The target is uL24, a protein of the large ribosomal subunit, from Clavibacter sepedonicus.

Target sequence: MANIKKGDLVQVITGRTQAKGGDRGKQGRVLSVLVERNRVVVEGVNFVTKHVRVGQTQRGSKTGGIETVEAPIHISNVALVDPESKKPTRVGFRTETVEKDGVSKTVRVRYAKKSGKDL

Starting minibinder, 71 residues: GDAAIRRELERLFGRAQKLPTDSKRFDRILREVERFFKREPRAIEIADRIVNAYSPDVARLLKITIYEFQQ

Structure prediction before any mutation:
Amino acid sequence: MANIKKGDLVQVITGRTQAKGGDRGKQGRVLSVLVERNRVVVEGVNFVTKHVRVGQTQRGSKTGGIETVEAPIHISNVALVDPESKKPTRVGFRTETVEKDGVSKTVRVRYAKKSGKDL
Amino acid sequence: GDAAIRRELERLFGRAQKLPTDSKRFDRILREVERFFKREPRAIEIADRIVNAYSPDVARLLKITIYEFQQ
Repeated sequence: MANIKKGDLVQVITGRTQAKGGDRGKQGRVLSVLVERNRVVVEGVNFVTKHVRVGQTQRGSKTGGIETVEAPIHISNVALVDPESKKPTRVGFRTETVEKDGVSKTVRVRYAKKSGKDL
Repeated sequence: GDAAIRRELERLFGRAQKLPTDSKRFDRILREVERFFKREPRAIEIADRIVNAYSPDVARLLKITIYEFQQ
């Protein structure tokens, strides 16, 4: 897994263009990561309509709400966004030692290969 | 023809599939793919059709390259 995490800014890099009603080029924050299915939910991307529970009144189909929600998309269809260029980037990794409360801990830092900036 | 282009793409993508995506050799294959796209622009569409046959991490990195050439 490319270490896509909740809260990351990603861009859709496949599919139909926005001019044709698709999501390609849209950027959004990752709302959730479905690791077992290699999918992510991205804010503002891949809306589907769902039946909502119907608050039905007598003698009439009173509307239940039509709910639109972001449906999962495959992780291969998004890329992390370089914070400097605002464009899709490949991700690099480095190891750093940080101290917290006098304890040294090794962490893996993700960075945008395009600009070198941390993600 | 298209069959020859597809075979070359499958050769490149197959080599990439066998490498760690953070390796220098993987990056070298991505550059070979970029050079191939410049030489054979029809390869871009064919790559887009076959790329989902590869592992999720490899496919995603290849799709970034494909996306760049579709712009």

The site on the target combines a short polar helical patch (Ser76, Asn77), nonpolar residues such as Met1, Ile13, Ala79 and Pro88, and the basic Arg24, Arg90 and Lys114. The binder meets it mainly with its fourth helix. All structures and outcomes here are computed predictions about the interface, not measurements. Each round makes replacements in the current lead, the best binder so far.

Binder Lys63 hydrogen-bonds to target Ser76 and Asn77, and binder Tyr67 to target Gln11; both lie against target Ile13. Does Lys63 to Ser with Tyr67 to Phe bind more tightly or more loosely? Far more loosely, the prediction says. No reliable pose emerges, perhaps because Ser lacks the reach and Phe the hydroxyl for those bonds.

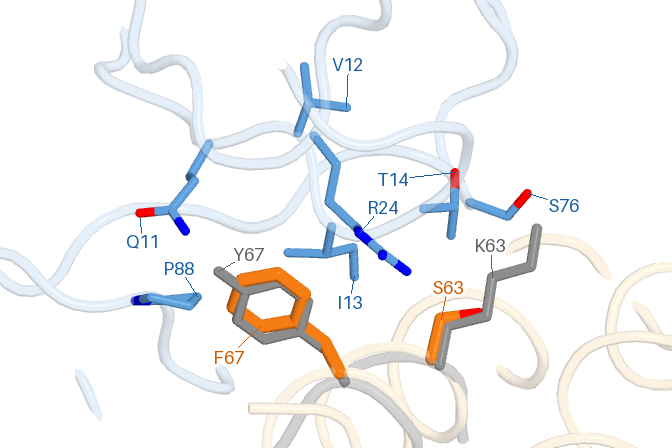
Lys63 to Ser and Tyr67 to Phe near target Gln11, Ile13 and Ser76, with old side chains gray, new ones orange and target residues blue. Only one of the repeated predictions is pictured each time, with dashes for its possible hydrogen bonds; the discussion ignores those that don't recur across predictions.

Binder Leu61 rests against target Arg90. Is Leu61 to Arg beneficial, detrimental or neutral? It is predicted to be highly detrimental. The binder finds no dependable placement, plausibly because two positive charges would meet.

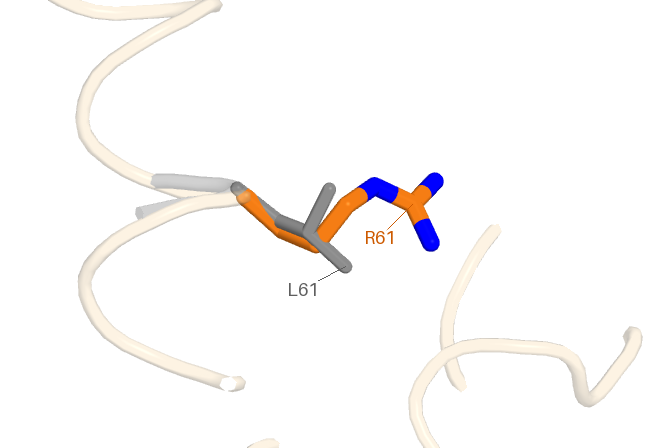
Leu61 to Arg, with the old binder laid onto the new pose and no target residue close enough to draw.

Binder Arg60 lies along target Ser76 and Val78. Does Arg60 to Phe bind better or worse? Much worse; predicted binding drops sharply. The pose becomes uncertain, and a rigid ring may fit this partly polar spot poorly.

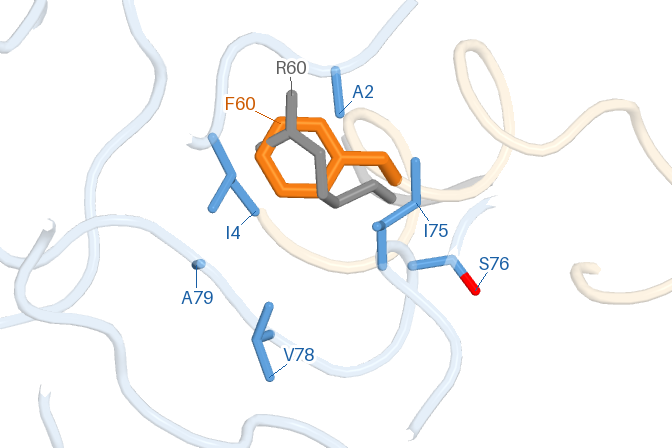
Arg60 to Phe near target Ile75, Ser76 and Val78.

Binder Asp57 touches target Met1 and hydrogen-bonds to its backbone. Does Asp57 to Leu compromise binding? No, computed binding is about the same. Leu only grazes Met1, but a new salt bridge from binder Glu34 to target Arg90 may compensate. The starting design remains the lead.

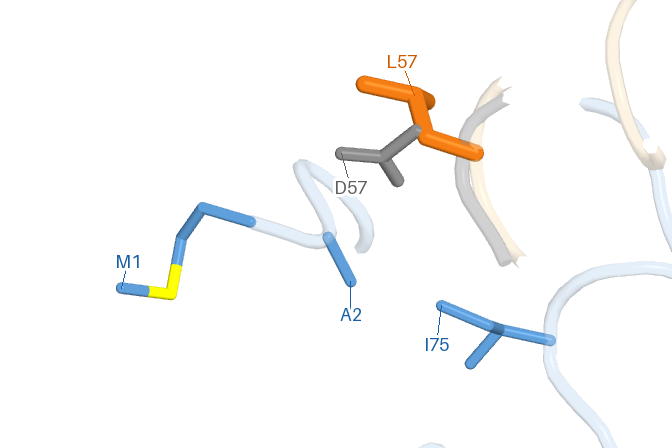
Asp57 to Leu near target Met1, Ala2 and Ile75.

Asn52, in the binder's third helix, just brushes target Ser76. Is it true that Asn52 to Asp costs binding? False; predicted binding rises greatly, and this becomes the current lead. Asp touches Ser76 just as lightly, so the contacts do not explain the gain, though negative charge may suit this basic target.

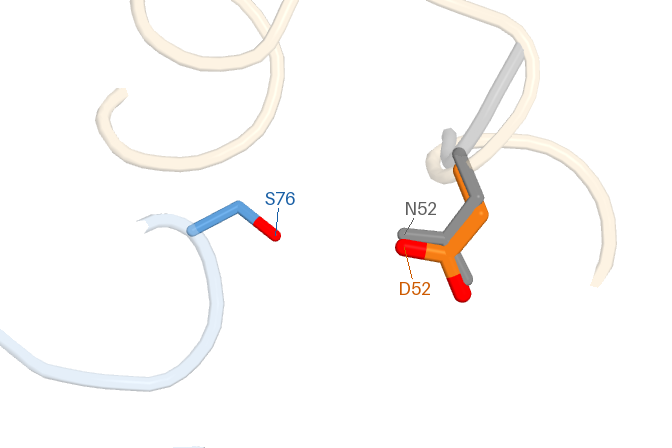
Asn52 to Asp near target Ser76.

Binder Pro56 sits against target His74 and Ile75, beside Asp57 and its bond to target Met1. Does Pro56 to Thr with Asp57 to Glu tighten or loosen binding? It tightens modelled binding greatly, and both replacements are kept. Thr retains His74 and Glu rests on Met1; these reduced contacts offer no clear explanation.

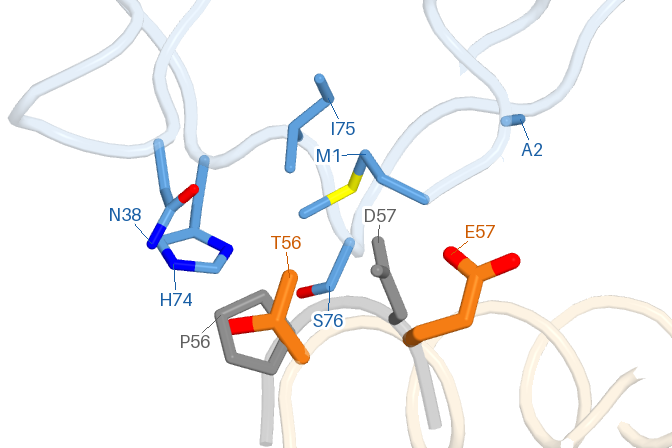
Pro56 to Thr and Asp57 to Glu near target Met1, His74 and Ile75.

Binder Asp52 grazes target Ser76, and binder Gln70 hydrogen-bonds to target Arg24. Is Asp52 to Gln with Gln70 to Arg helpful, harmful or neutral? Harmful, by prediction. Gln52 skims target Asn77, while Arg70 puts a positive charge near Arg24. Both repulsion and the loss of Asp52 may contribute.

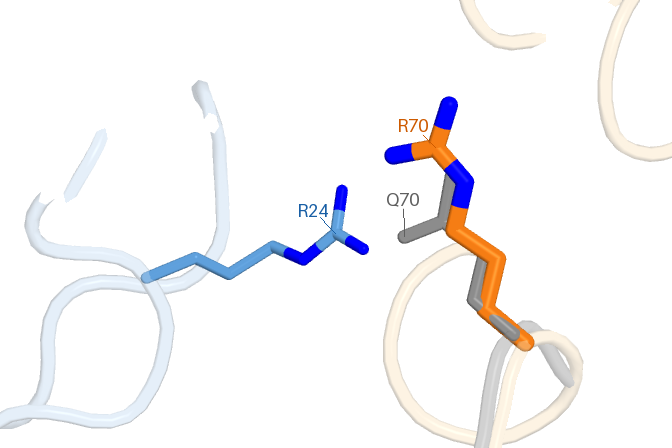
Gln70 to Arg near target Arg24.

In the binder's second helix, Leu30 touches target Arg90 and Glu34 has no steady partner; binder Arg60 meets target Ser76. Would Leu30 to Ala, Glu34 to Tyr and Arg60 to Leu together bind better or worse? Far worse, in the model. Ala scarcely reaches Arg90, Tyr finds no partner, and Leu stays on Ser76. Lost packing at 30 or lost polarity at 60 could be responsible.

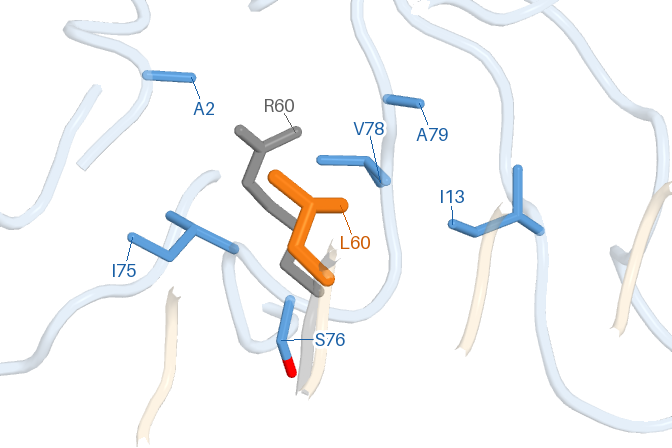
Arg60 to Leu near target Ile75, Ser76 and Val78.

Binder Glu57 touches target Met1, and binder Ile64 nestles against target Ala79 and Arg90. Does Glu57 to Met with Ile64 to Asp compromise binding? Yes, predicted binding is severely compromised. No trustworthy pose remains, possibly because burying a charge where Ile sat is costly.

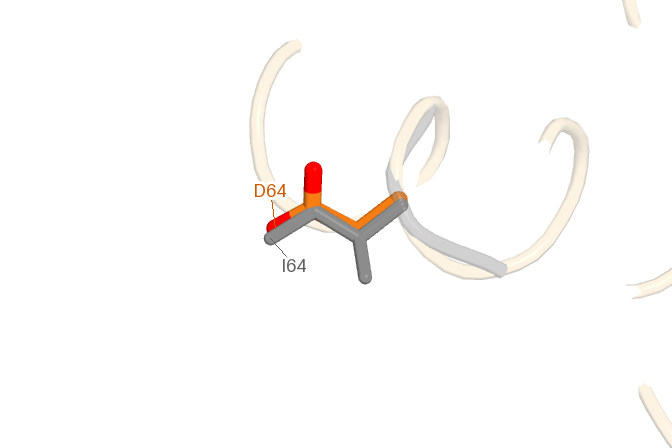
Ile64 to Asp, with the old binder laid onto the new pose and no target residue near enough to show.

Binder Asp52 lightly meets target Ser76, while binder Lys63 and Tyr67 hold their hydrogen bonds around target Ile13. Is it true that Asp52 to Leu, Lys63 to Gln and Tyr67 to Ala cost binding? True, computed binding falls. Leu has no steady contact, Gln only brushes target Ile13 and Thr14, and Ala keeps just Ile13. The pose shifts, and new salt bridges to target Arg24 and Lys114 apparently cannot make up the difference.

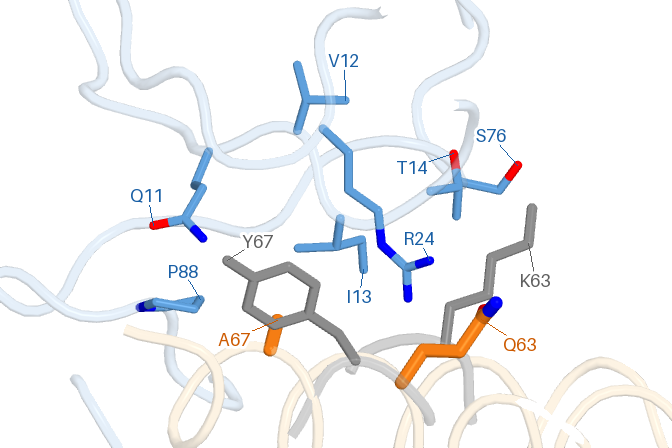
Lys63 to Gln and Tyr67 to Ala near target Gln11, Ile13 and Thr14.

Binder Gly1 has no lasting contact, and binder Glu57 leans on target Met1. Does Gly1 to Ser with Glu57 to Ser bind more tightly or more loosely? More loosely, as modelled. Ser57 hardly reaches Met1, and binder Lys63 leaves target Ile13, suggesting that the longer Glu helps seat the helix.

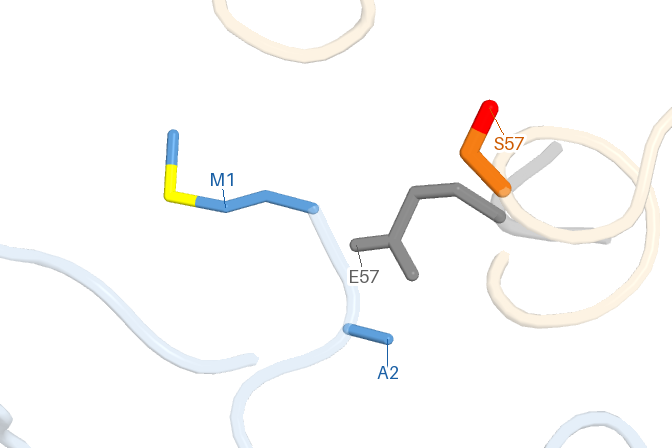
Glu57 to Ser near target Met1 and Ala2.

Binder Glu57 and Leu61 touch target Met1 and Arg90, respectively. Is Glu57 to Leu with Leu61 to Trp beneficial, detrimental or neutral? Detrimental, the prediction says. Both contacts persist and Trp adds target Val91, but binder Lys63 again loses target Ile13. The bulky ring may nudge the helix aside.

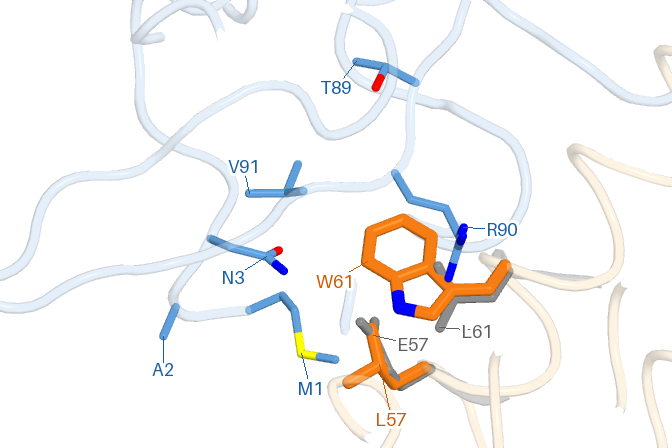
Glu57 to Leu and Leu61 to Trp near target Met1, Arg90 and Val91.

Binder Thr56 lies against target His74. Does the reversal Thr56 to Pro bind better or worse? Far worse; expected binding drops steeply. Pro still touches His74, so contacts do not explain it, though its constrained backbone may matter. This single change suggests that Thr contributed to the earlier paired gain.

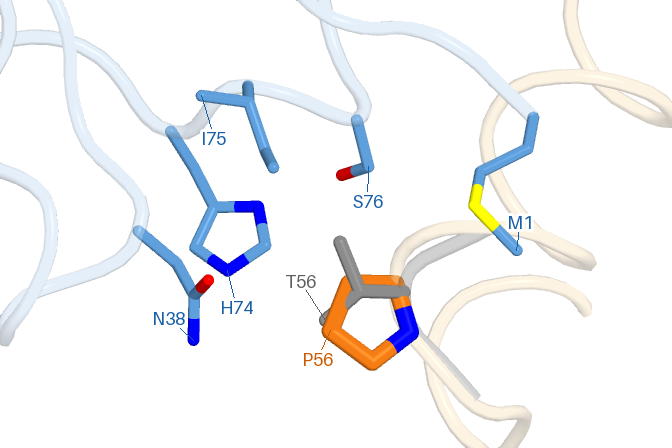
Thr56 to Pro near target Met1, His74 and Ile75.

In the current lead, Gln17 and Thr65 have no steady contacts, and Arg60 touches target Ser76. Do Gln17 to Asp, Arg60 to Gln and Thr65 to Ile compromise binding? They do not; predicted binding strengthens, and all three are carried forward. Gln60 keeps Ser76 and hydrogen-bonds to the backbone of target Val78, while the backbone of binder Thr21 bonds to target Arg90. Asp17 and Ile65 remain without partners, making Gln60 a plausible but unproven cause.

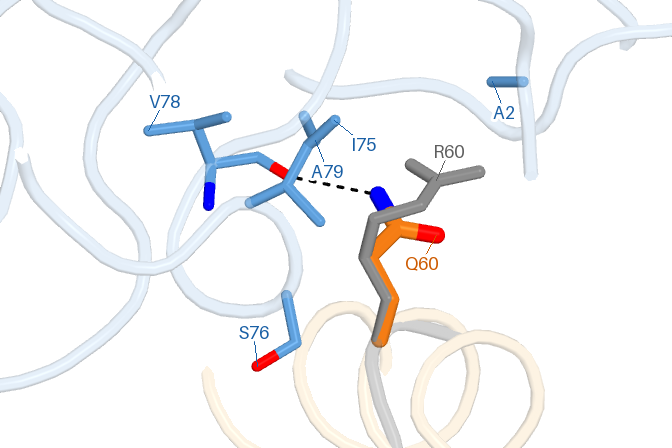
Arg60 to Gln near target Ser76 and Val78.

Binder Asp27 forms a salt bridge with target Arg90, which binder Leu30 also touches, and binder Gln70 bonds to target Arg24. Do Asp27 to Tyr, Leu30 to Asp and Gln70 to Glu tighten or loosen binding? They loosen it, in the model. Tyr reaches target Phe93 and Lys113, Asp30 pairs with Arg90 and Lys113, and Glu pairs with Arg24. Losses elsewhere, including binder Thr21's bond to Arg90, may outweigh these additions.

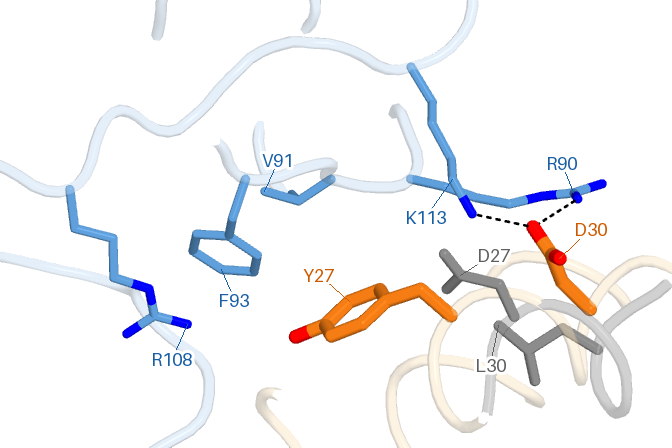
Asp27 to Tyr and Leu30 to Asp near target Arg90, Phe93 and Lys113, with the old binder laid onto the new pose.

With binder Gln70 hydrogen-bonded to target Arg24, is Gln70 to Glu alone beneficial, detrimental or neutral? Neutral, by prediction, so the lead keeps Gln. A salt bridge replaces the hydrogen bond, perhaps gaining little because water competes for both charges. This points to positions 27 and 30 for the previous round's loss.

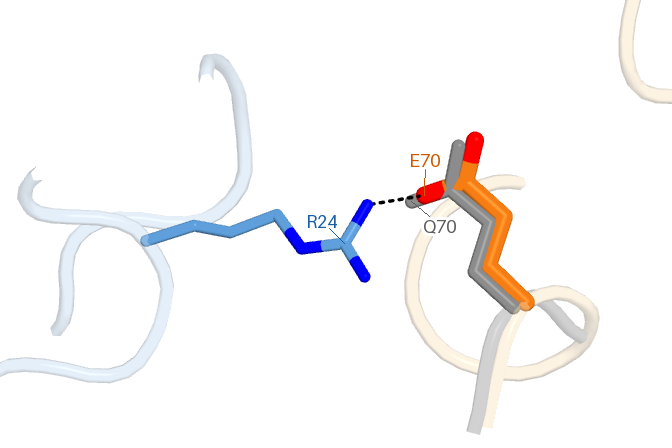
Gln70 to Glu near target Arg24.

Binder Lys63 bonds to target Ser76 and Asn77, Tyr67 to target Gln11, and Gln70 to target Arg24. Would Lys63 to His, Tyr67 to Met and Gln70 to Asp bind better or worse? Much worse, as computed. No convincing pose is found, probably because the new side chains cannot reproduce that network.

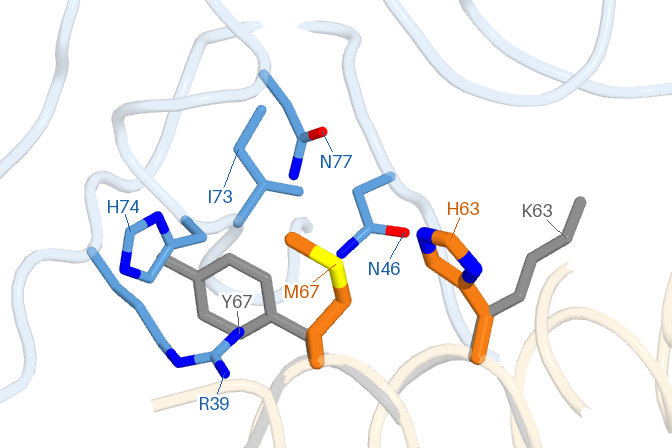
Lys63 to His and Tyr67 to Met near target Arg39, His74 and Asn77, with the old binder laid onto the new pose.

Binder Thr56 now touches target Met1 and His74, and binder Leu61 rests on target Arg90. Is it true that Thr56 to Pro with Leu61 to Gln costs binding? True, predicted binding declines. Pro meets target Asn38 and His74, and Gln hydrogen-bonds to Arg90, but binder Lys63 loses target Ile13 and binder Gln70 its bond to target Arg24. Pro is a likely contributor, given its earlier effect alone.

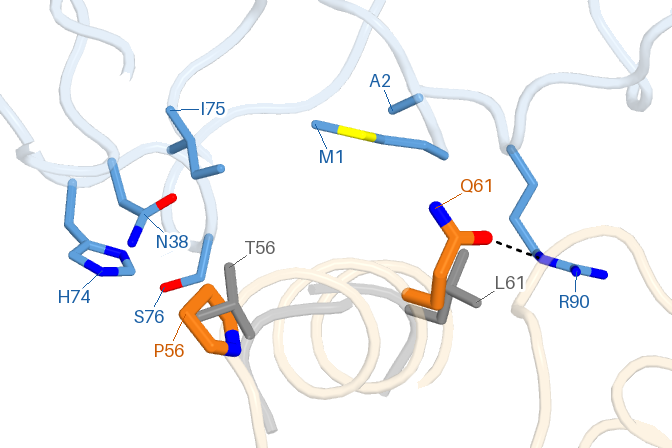
Thr56 to Pro and Leu61 to Gln near target Asn38, His74 and Arg90.

The best design, predicted to bind far better than the start, carries Gln17 to Asp, Asn52 to Asp, Pro56 to Thr, Asp57 to Glu, Arg60 to Gln and Thr65 to Ile.

Final sequence: GDAAIRRELERLFGRADKLPTDSKRFDRILREVERFFKREPRAIEIADRIVDAYSTEVAQLLKIIIYEFQQ

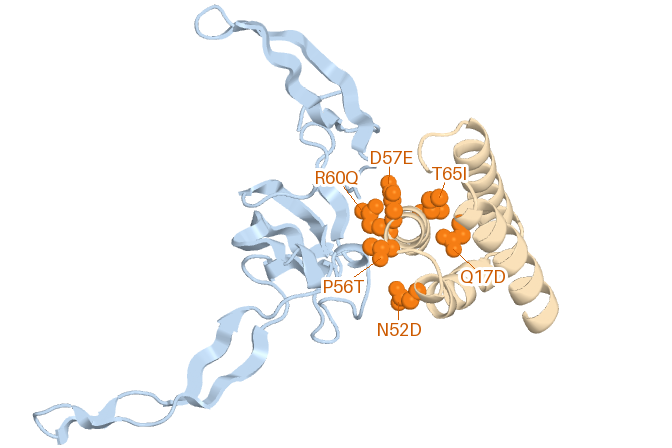
The final complex, with the target pale blue, the binder pale orange and side chains that differ from the start as orange spheres.

The predictions favor a binder whose fourth helix offers Lys63 to target Ser76 and Asn77, and Tyr67 to target Gln11, Ile13 and Pro88, although these two are only ever replaced together. They favor aliphatic side chains at binder positions 30, 61 and 64 around target Arg90, with binder Asp27 supplying the opposite charge. Elsewhere on the binder they prefer an acidic Asp52, Thr over Pro at 56, the long Glu57 beside target Met1, and a flexible polar residue such as Gln at 60, while Gln or Glu serves at 70. They disfavor positive charges facing the target's arginines, Phe at 60, and combinations that shorten the side chains at 63 and 67 or put a charge at 64. Extra salt bridges alone do not ensure better predicted binding.